# Antibody mutations against a mycobacterial YCII-related protein

The target is a YCII-related domain-containing protein from Mycobacterium.

Target sequence: MSTSAHQSALGVGHEVLYFVFSELAGQEPDAIFARLDDHLKFLSQLSSDGILVMGGPLETAEGANSGNGIYVVRAESLAAAEQIVARDPLHQSGIRIPRVNRWNRKKDWSTLPGPGERPWSS

Starting antibody Fv, numbered sequentially along each chain: VH: QVQLLESGGKLVKPGGSLRLSCAASGFFFDFFGMIWIRQAPGKGLEWISYISDDGSEKIYADSLMGRFTISRDNAKNSLYLQMNSLRTEDTAVYYCARVPEMGYSKDGRLRLINHWGQGTLVTVSS VL: DIVMTQSPLSLPVTPGEPASISCRSSQSLQNDKGKNLLEWYLQKPGQSPQLLIYLNKPSNSGVPDRFSGSGSGTDFTLKISRVEAEDAGVYYCMQSLQLPLTFGGGTKVEIK

Predicted starting complex, target first:
Amino acid sequence: MSTSAHQSALGVGHEVLYFVFSELAGQEPDAIFARLDDHLKFLSQLSSDGILVMGGPLETAEGANSGNGIYVVRAESLAAAEQIVARDPLHQSGIRIPRVNRWNRKKDWSTLPGPGERPWSS
Amino acid sequence: QVQLLESGGKLVKPGGSLRLSCAASGFFFDFFGMIWIRQAPGKGLEWISYISDDGSEKIYADSLMGRFTISRDNAKNSLYLQMNSLRTEDTAVYYCARVPEMGYSKDGRLRLINHWGQGTLVTVSS
Amino acid sequence: DIVMTQSPLSLPVTPGEPASISCRSSQSLQNDKGKNLLEWYLQKPGQSPQLLIYLNKPSNSGVPDRFSGSGSGTDFTLKISRVEAEDAGVYYCMQSLQLPLTFGGGTKVEIK
């Protein structure tokens, strides 16, 4: 798939990724231990396949692991991203429930385009 | 596939120094806090040091009296323990261990130990 | 420091029989959510310790059903409903409520 197709959907210069907000389904944070190593193996495989971009556990306000996490994946569509995310052992077990959103990542915040340099206005 | 492998244990004289290493593989090392625990021959387990996942927090057992330093290199998936002014009572098998840290404890971090290394023997003897 | 006291020190057991290991803490291990911050580790002969039970739970995923935690506050028990030969080793309780992390003195389970 060409980058032109992704860029024309959201404007030039955007990076389209899929944000996964993976939250406990009402369990206590320790529930993740049942599948934690399987979950990390899954993410490691996504990384090897060039699919996983970033991720990590979320902390509570007190600075401890909340049992929730986020990660970002590459995919052809929201539906494709949802299929990838459904294979997560923490989601398959029902310990966590994912929310997956198309994320229009802006690439450069350091300088605004001048007149005639608007990469997103065509 | 999670693996923690300690190295560097050997015979040293009292007053000497020694650096232990712990090589991690099979998991994202920088997601976990790490600890050192020791076990003197024929004795129980003693926690000696903790380091947070990013290395910003380091905590030591008071019994060490400032003689040991924990550190980590997340780019190399490695944990270290620098031991100085060694004494005969420091003779022990030293384990590195992985902690996922959950929000149940008084300081907001449960330091549950969910994987232990194989151990490396440090003998302090003249 | 929270002092952890285990009993018995040695526990010879006939295969197939139940076993119980006691662990007492010098202060309550219960947090404001009612969780008991107590773990059990098993160190089999010649091996490093391994996590067996966390939060003193009566049931733990990935652990044989014969192992369960019971008790609350300052008095805890690890129960083994039917001891098997592979269960031999030294069992340690540990409190995870606060630093320093402190362990009980260990209970050596021997198969007769």

All structures and binding effects here are computed rather than measured.

## Candidate 1

Heavy Gly108Ile replaces a glycine grazing target Ala64, and light Leu55His replaces a leucine resting on target Asp30. We'd expect binding on par with the starting design, which remains the running best. His55 hydrogen-bonds to Asp30, but Ile108 finds no lasting partner, and a shift in pose complicates interpretation.

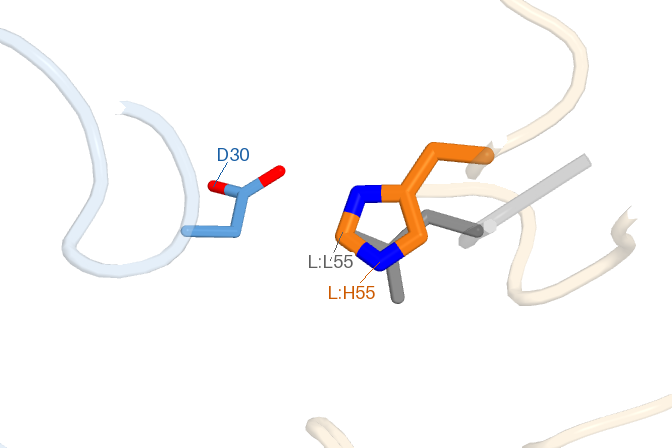
Light Leu55His beside target Asp30, with the old side chain gray, the new one orange and the target blue. These views use one predicted model apiece and draw its polar contacts as dashes; the discussion ignores those that don't recur across predictions.

## Candidate 2

Heavy Phe28Asp removes a ring lying against target Leu43 and Ser44, while heavy Gly103Arg enlarges a residue brushing target Ala64 and Asn65. The predicted complex binds less tightly than the running best. No reliable pose emerges, so we can only guess that charge suits the greasy patch poorly or that arginine lacks room.

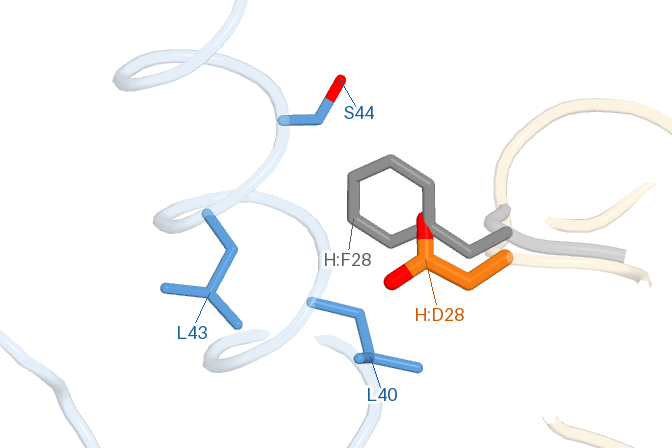
Heavy Phe28Asp, laid onto the earlier design's pose, near target Leu40, Leu43 and Ser44.

## Candidate 3

Heavy Arg98Lys alters the salt bridge to target Asp37, and heavy Pro100Tyr replaces a proline against target Phe33. With both present, the predicted grip stays about the same, and neither is kept. Lysine preserves the bridge and tyrosine additionally reaches target Leu36, though opposing effects could be cancelling.

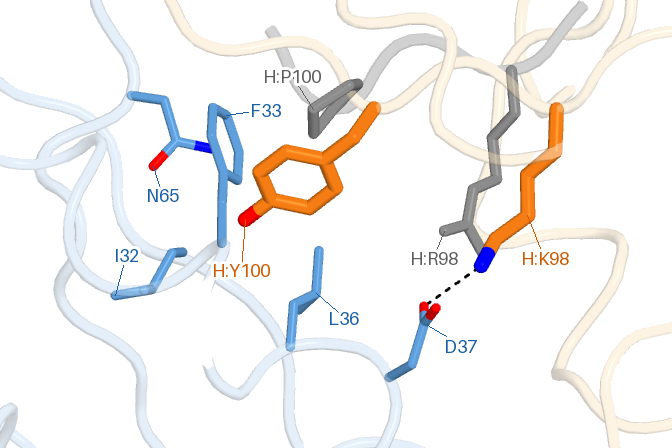
Heavy Pro100Tyr and Arg98Lys with target Phe33, Leu36 and Asp37.

## Candidate 4

Heavy Pro100Phe changes that same proline on target Phe33, alongside heavy Gly103Ser at the edge of target Ala64 and Asn65. This variant shows far better predicted binding and becomes the running best.

Phe100 spans target Ile32, Phe33 and Leu36, and Ser103 settles against Ala64. Heavy Asn114 and light Leu51 also reach Phe33. Burying this hydrophobic patch under a nonpolar ring in CDR-H3 plausibly helps, but the two mutations share the credit.

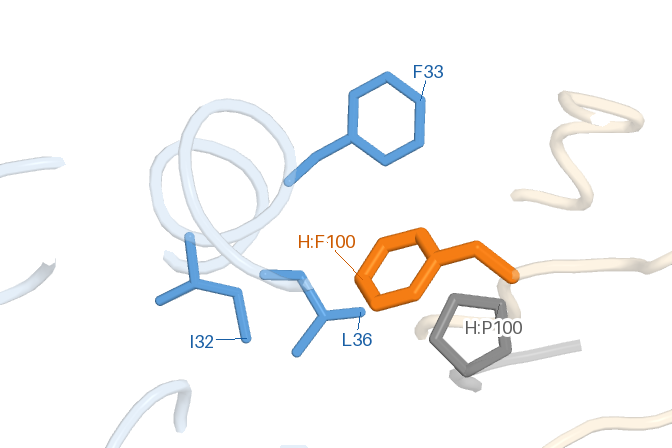
Heavy Pro100Phe against target Ile32, Phe33 and Leu36.

## Candidate 5

Light Tyr54His changes a framework residue touching target Asp30 and Phe33, and light Lys57Thr replaces a salt-bridge partner of Asp30. Predicted affinity goes down, so both are dropped. His54 retains only Phe33, and Thr57 makes no stable contact. Leaving the acidic Asp30 without these partners is the likely cost.

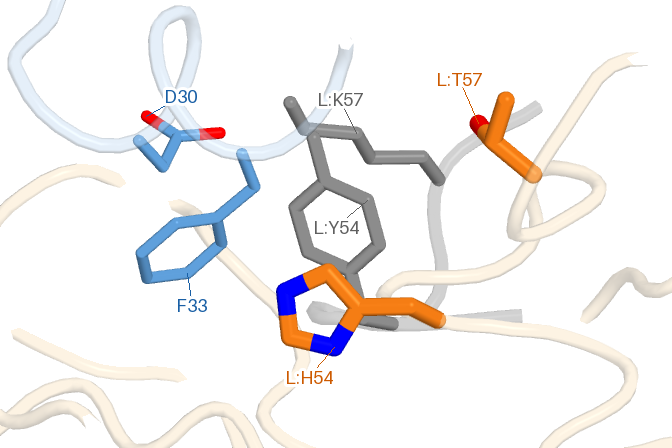
Light Tyr54His and Lys57Thr near target Asp30 and Phe33.

## Candidate 6

Heavy Met102Arg replaces a methionine nestled among target Pro29, Asp30, Ile32 and Asn65. Heavy His115Tyr replaces a hydrogen-bond partner of target Asp37. We'd expect weaker binding than the running best's. Arg102 loses the Asp30 contact and brings charge to a partly nonpolar site, while Tyr115 only skims Asp37. Either could be responsible.

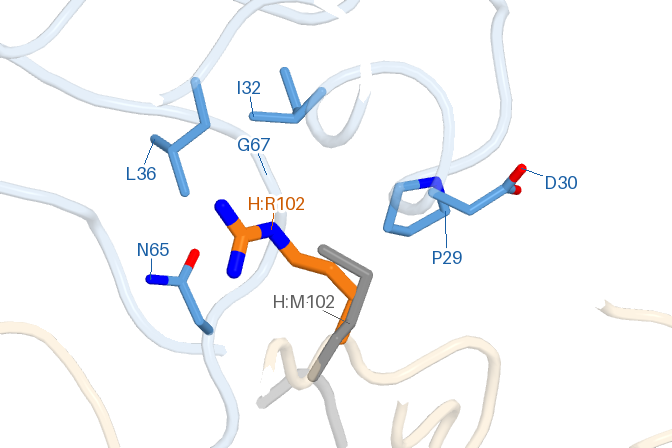
Heavy Met102Arg among target Pro29, Asp30, Ile32 and Asn65.

## Candidate 7

Heavy Leu112Tyr, light Tyr54Phe and light Leu55Ser change residues that touch target Phe33, both Phe33 and Asp30, and Asp30, respectively. The modelled complex binds about as tightly as the running best, which stands. Tyr112 stays on Phe33, Phe54 keeps only Asp30, and Ser55 disengages. Heavy Tyr104 also leaves Asp30, but heavy Met102 gains Phe33, perhaps compensating.

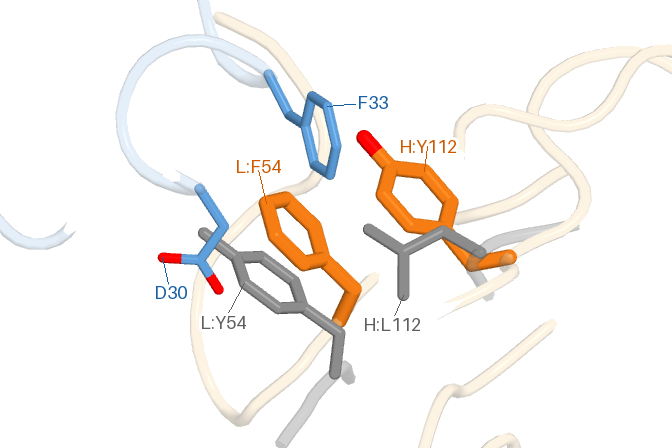
Light Tyr54Phe and heavy Leu112Tyr with target Asp30 and Phe33.

## Candidate 8

Heavy Met102Phe puts a ring in place of the flexible chain contacting target Pro29, Asp30, Ile32 and Asn65. Light Leu55Pro changes another neighbor of Asp30. With these present, the antibody's hold is predicted to loosen, and neither is kept.

Phe102 trades Asn65 for target Phe33, and Pro55 hardly reaches Asp30. Light Asn56 gains a hydrogen bond to Asp30, but light Tyr54 loses touch with it and light Lys57 loses its salt bridge. Proline may distort this CDR-L2 region.

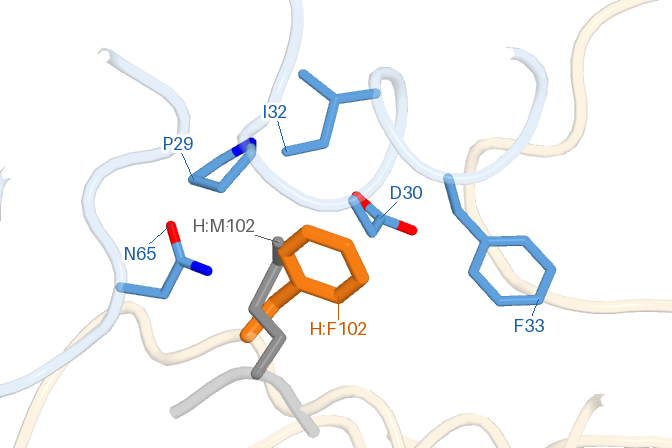
Heavy Met102Phe with target Pro29, Asp30, Ile32, Phe33 and Asn65.

## Candidate 9

Heavy Phe100Pro removes the ring on target Ile32, Phe33 and Leu36, and heavy Tyr104Met removes a hydrogen bond to target Asp30. This variant shows far poorer predicted binding and is discarded. It has no trustworthy pose. Losing the ring probably matters, although the starting design docks with Pro100, so the combination may be to blame.

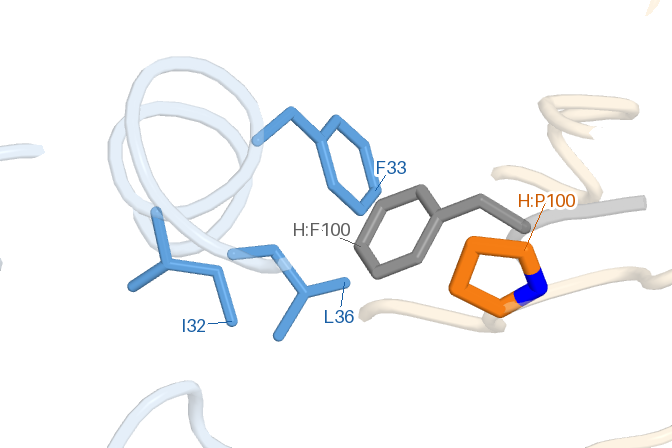
Heavy Phe100Pro near target Ile32, Phe33 and Leu36.

## Candidate 10

Heavy Tyr104Leu replaces the tyrosine hydrogen-bonded to target Asp30. It comes with heavy Asp107Thr, at a position without steady contact, and heavy Asn114Asp, against target Phe33. Predicted affinity stays about the same, as does the running best. Leu104 barely reaches Asp30, Thr107 remains free, and Asp114 keeps Phe33 despite nearing the like-charged target Asp37. Tyr104's hydrogen bond appears dispensable.

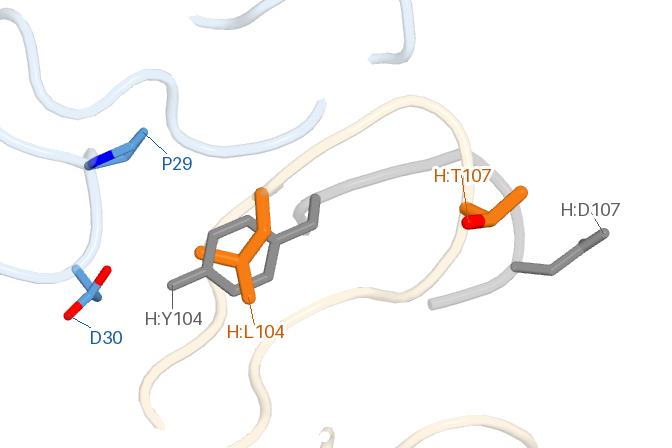
Heavy Tyr104Leu and Asp107Thr, shown with target Pro29 and Asp30.

## Candidate 11

Heavy Arg98Lys again alters the partner of target Asp37, now with light Ser61Arg at a serine grazing target Ala34 and Arg35. We'd expect weaker binding than the running best's. Lys98 keeps its bridge, but Arg61 presses against the positive Arg35, and light Tyr54 leaves target Asp30. Since candidate 3 tolerates Lys98, charge repulsion is the likelier cause.

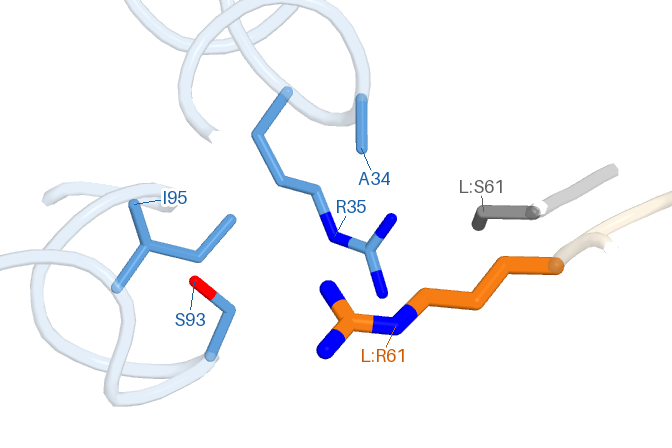
Light Ser61Arg beside target Ala34 and Arg35.

## Candidate 12

Heavy Arg98Ala removes the charge paired with target Asp37, and heavy Met102Asn shortens the side chain among target Pro29, Asp30, Ile32 and Asn65. The predicted complex binds far less tightly than the running best. Without a dependable pose, we can only infer that sacrificing both a salt bridge and nonpolar packing is too costly.

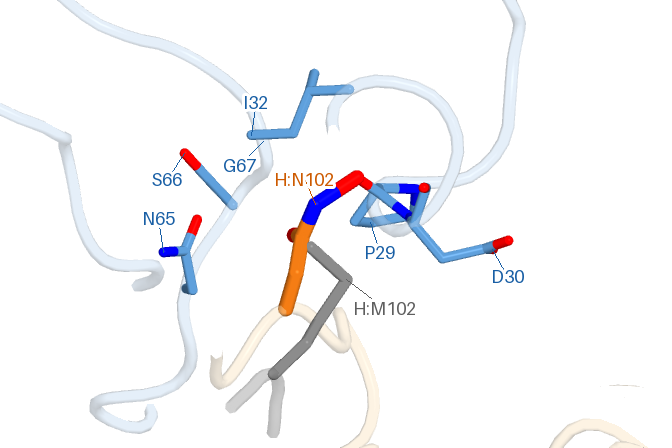
Heavy Met102Asn near target Pro29, Asp30, Ile32 and Asn65.

## Candidate 13

Heavy Phe28Val shrinks a residue now on target Leu40 and Ser44, heavy Phe31Tyr adds a hydroxyl to a ring on Leu40, and light Asn56Ser changes a residue without steady contact. With all three, the hold is predicted to tighten, giving a new running best.

Val28 keeps Leu40, Tyr31 extends to target Leu36, and Ser56 stays unengaged. The heavy Gly26 backbone gains a hydrogen bond to target Lys41, possibly because valine lets CDR-H1 sit closer. No single mutation can be credited.

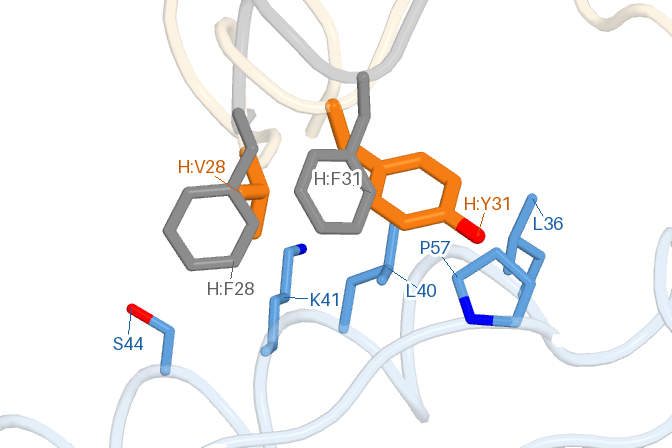
Heavy Phe28Val and Phe31Tyr with target Leu36, Leu40, Lys41 and Ser44.

## Candidate 14

Heavy Phe32Met replaces a ring on target Leu36 and Leu40. Heavy Tyr104Leu replaces a tyrosine that touches target Pro29 and hydrogen-bonds to target Asp30. This variant shows better predicted binding and becomes the running best.

Met32 merely brushes target Asp37 and Leu40, and Leu104 skims target Ala64, so their own contacts don't explain the gain. Removing bulk may let neighbors settle: heavy Val28 reaches target Lys41 and heavy Met102 reaches target Phe33, although other contacts are lost.

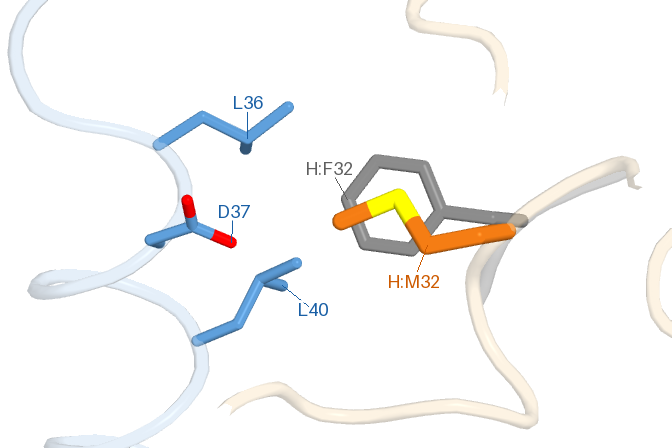
Heavy Phe32Met near target Leu36, Asp37 and Leu40.

## Candidate 15

Heavy Met32Phe restores the ring where methionine brushes target Asp37 and Leu40, alongside light Gln98Glu at a position without steady contact. Predicted affinity goes down, and neither is kept. Phe32 regains target Leu36 and Leu40, but heavy Val28 loses target Lys41 and heavy Met102 loses target Phe33. Glu98 remains unengaged, so this points toward methionine at heavy 32, though the added charge could contribute.

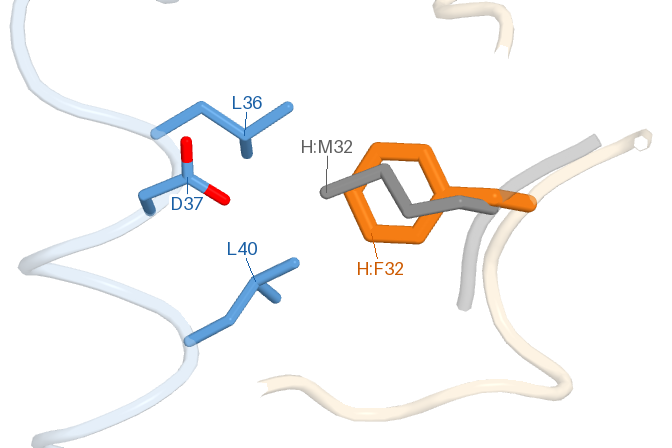
Heavy Met32Phe with target Leu36, Asp37 and Leu40.

## What the target wants

Candidate 14 is the overall best, with a confidently modelled interface and far better predicted binding than the start. It carries heavy Phe28Val, Phe31Tyr, Phe32Met, Pro100Phe, Gly103Ser and Tyr104Leu, plus light Asn56Ser.

Final sequence: VH: QVQLLESGGKLVKPGGSLRLSCAASGFVFDYMGMIWIRQAPGKGLEWISYISDDGSEKIYADSLMGRFTISRDNAKNSLYLQMNSLRTEDTAVYYCARVFEMSLSKDGRLRLINHWGQGTLVTVSS VL: DIVMTQSPLSLPVTPGEPASISCRSSQSLQNDKGKNLLEWYLQKPGQSPQLLIYLSKPSNSGVPDRFSGSGSGTDFTLKISRVEAEDAGVYYCMQSLQLPLTFGGGTKVEIK

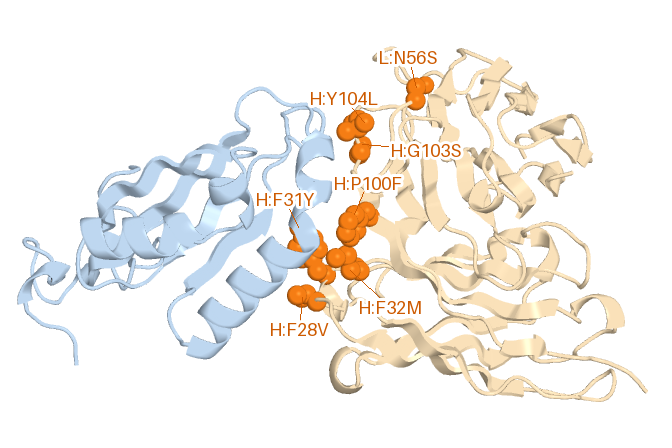
The final complex, with the target pale blue, the antibody pale orange and side chains that differ from the start as orange spheres.

The predictions favor hydrophobic cover for the target's helical surface. Heavy Phe100 covers target Phe33 and Leu36, with heavy Leu110 and Leu112 also on Phe33. Flexible heavy Met102 fits among target Pro29, Asp30, Ile32, Phe33 and Asn65, while heavy Val28 and Tyr31 cover target Leu40.

They also favor positive partners for two target acids: heavy Arg98 for Asp37, and light Lys57 for Asp30, supported by a hydrogen bond from light Tyr54. Backbone hydrogen bonds join heavy Gly26 to target Lys41 and heavy Ser103 to target Asn65. Aromatic rings appear unnecessary at heavy 28, 32 and 104.

Because every candidate combines mutations, the warnings are inferences. The predictions argue against breaking either salt bridge, replacing heavy Met102 with polar or rigid side chains, putting proline at heavy 100 or light 55, and placing positive charge beside target Arg35.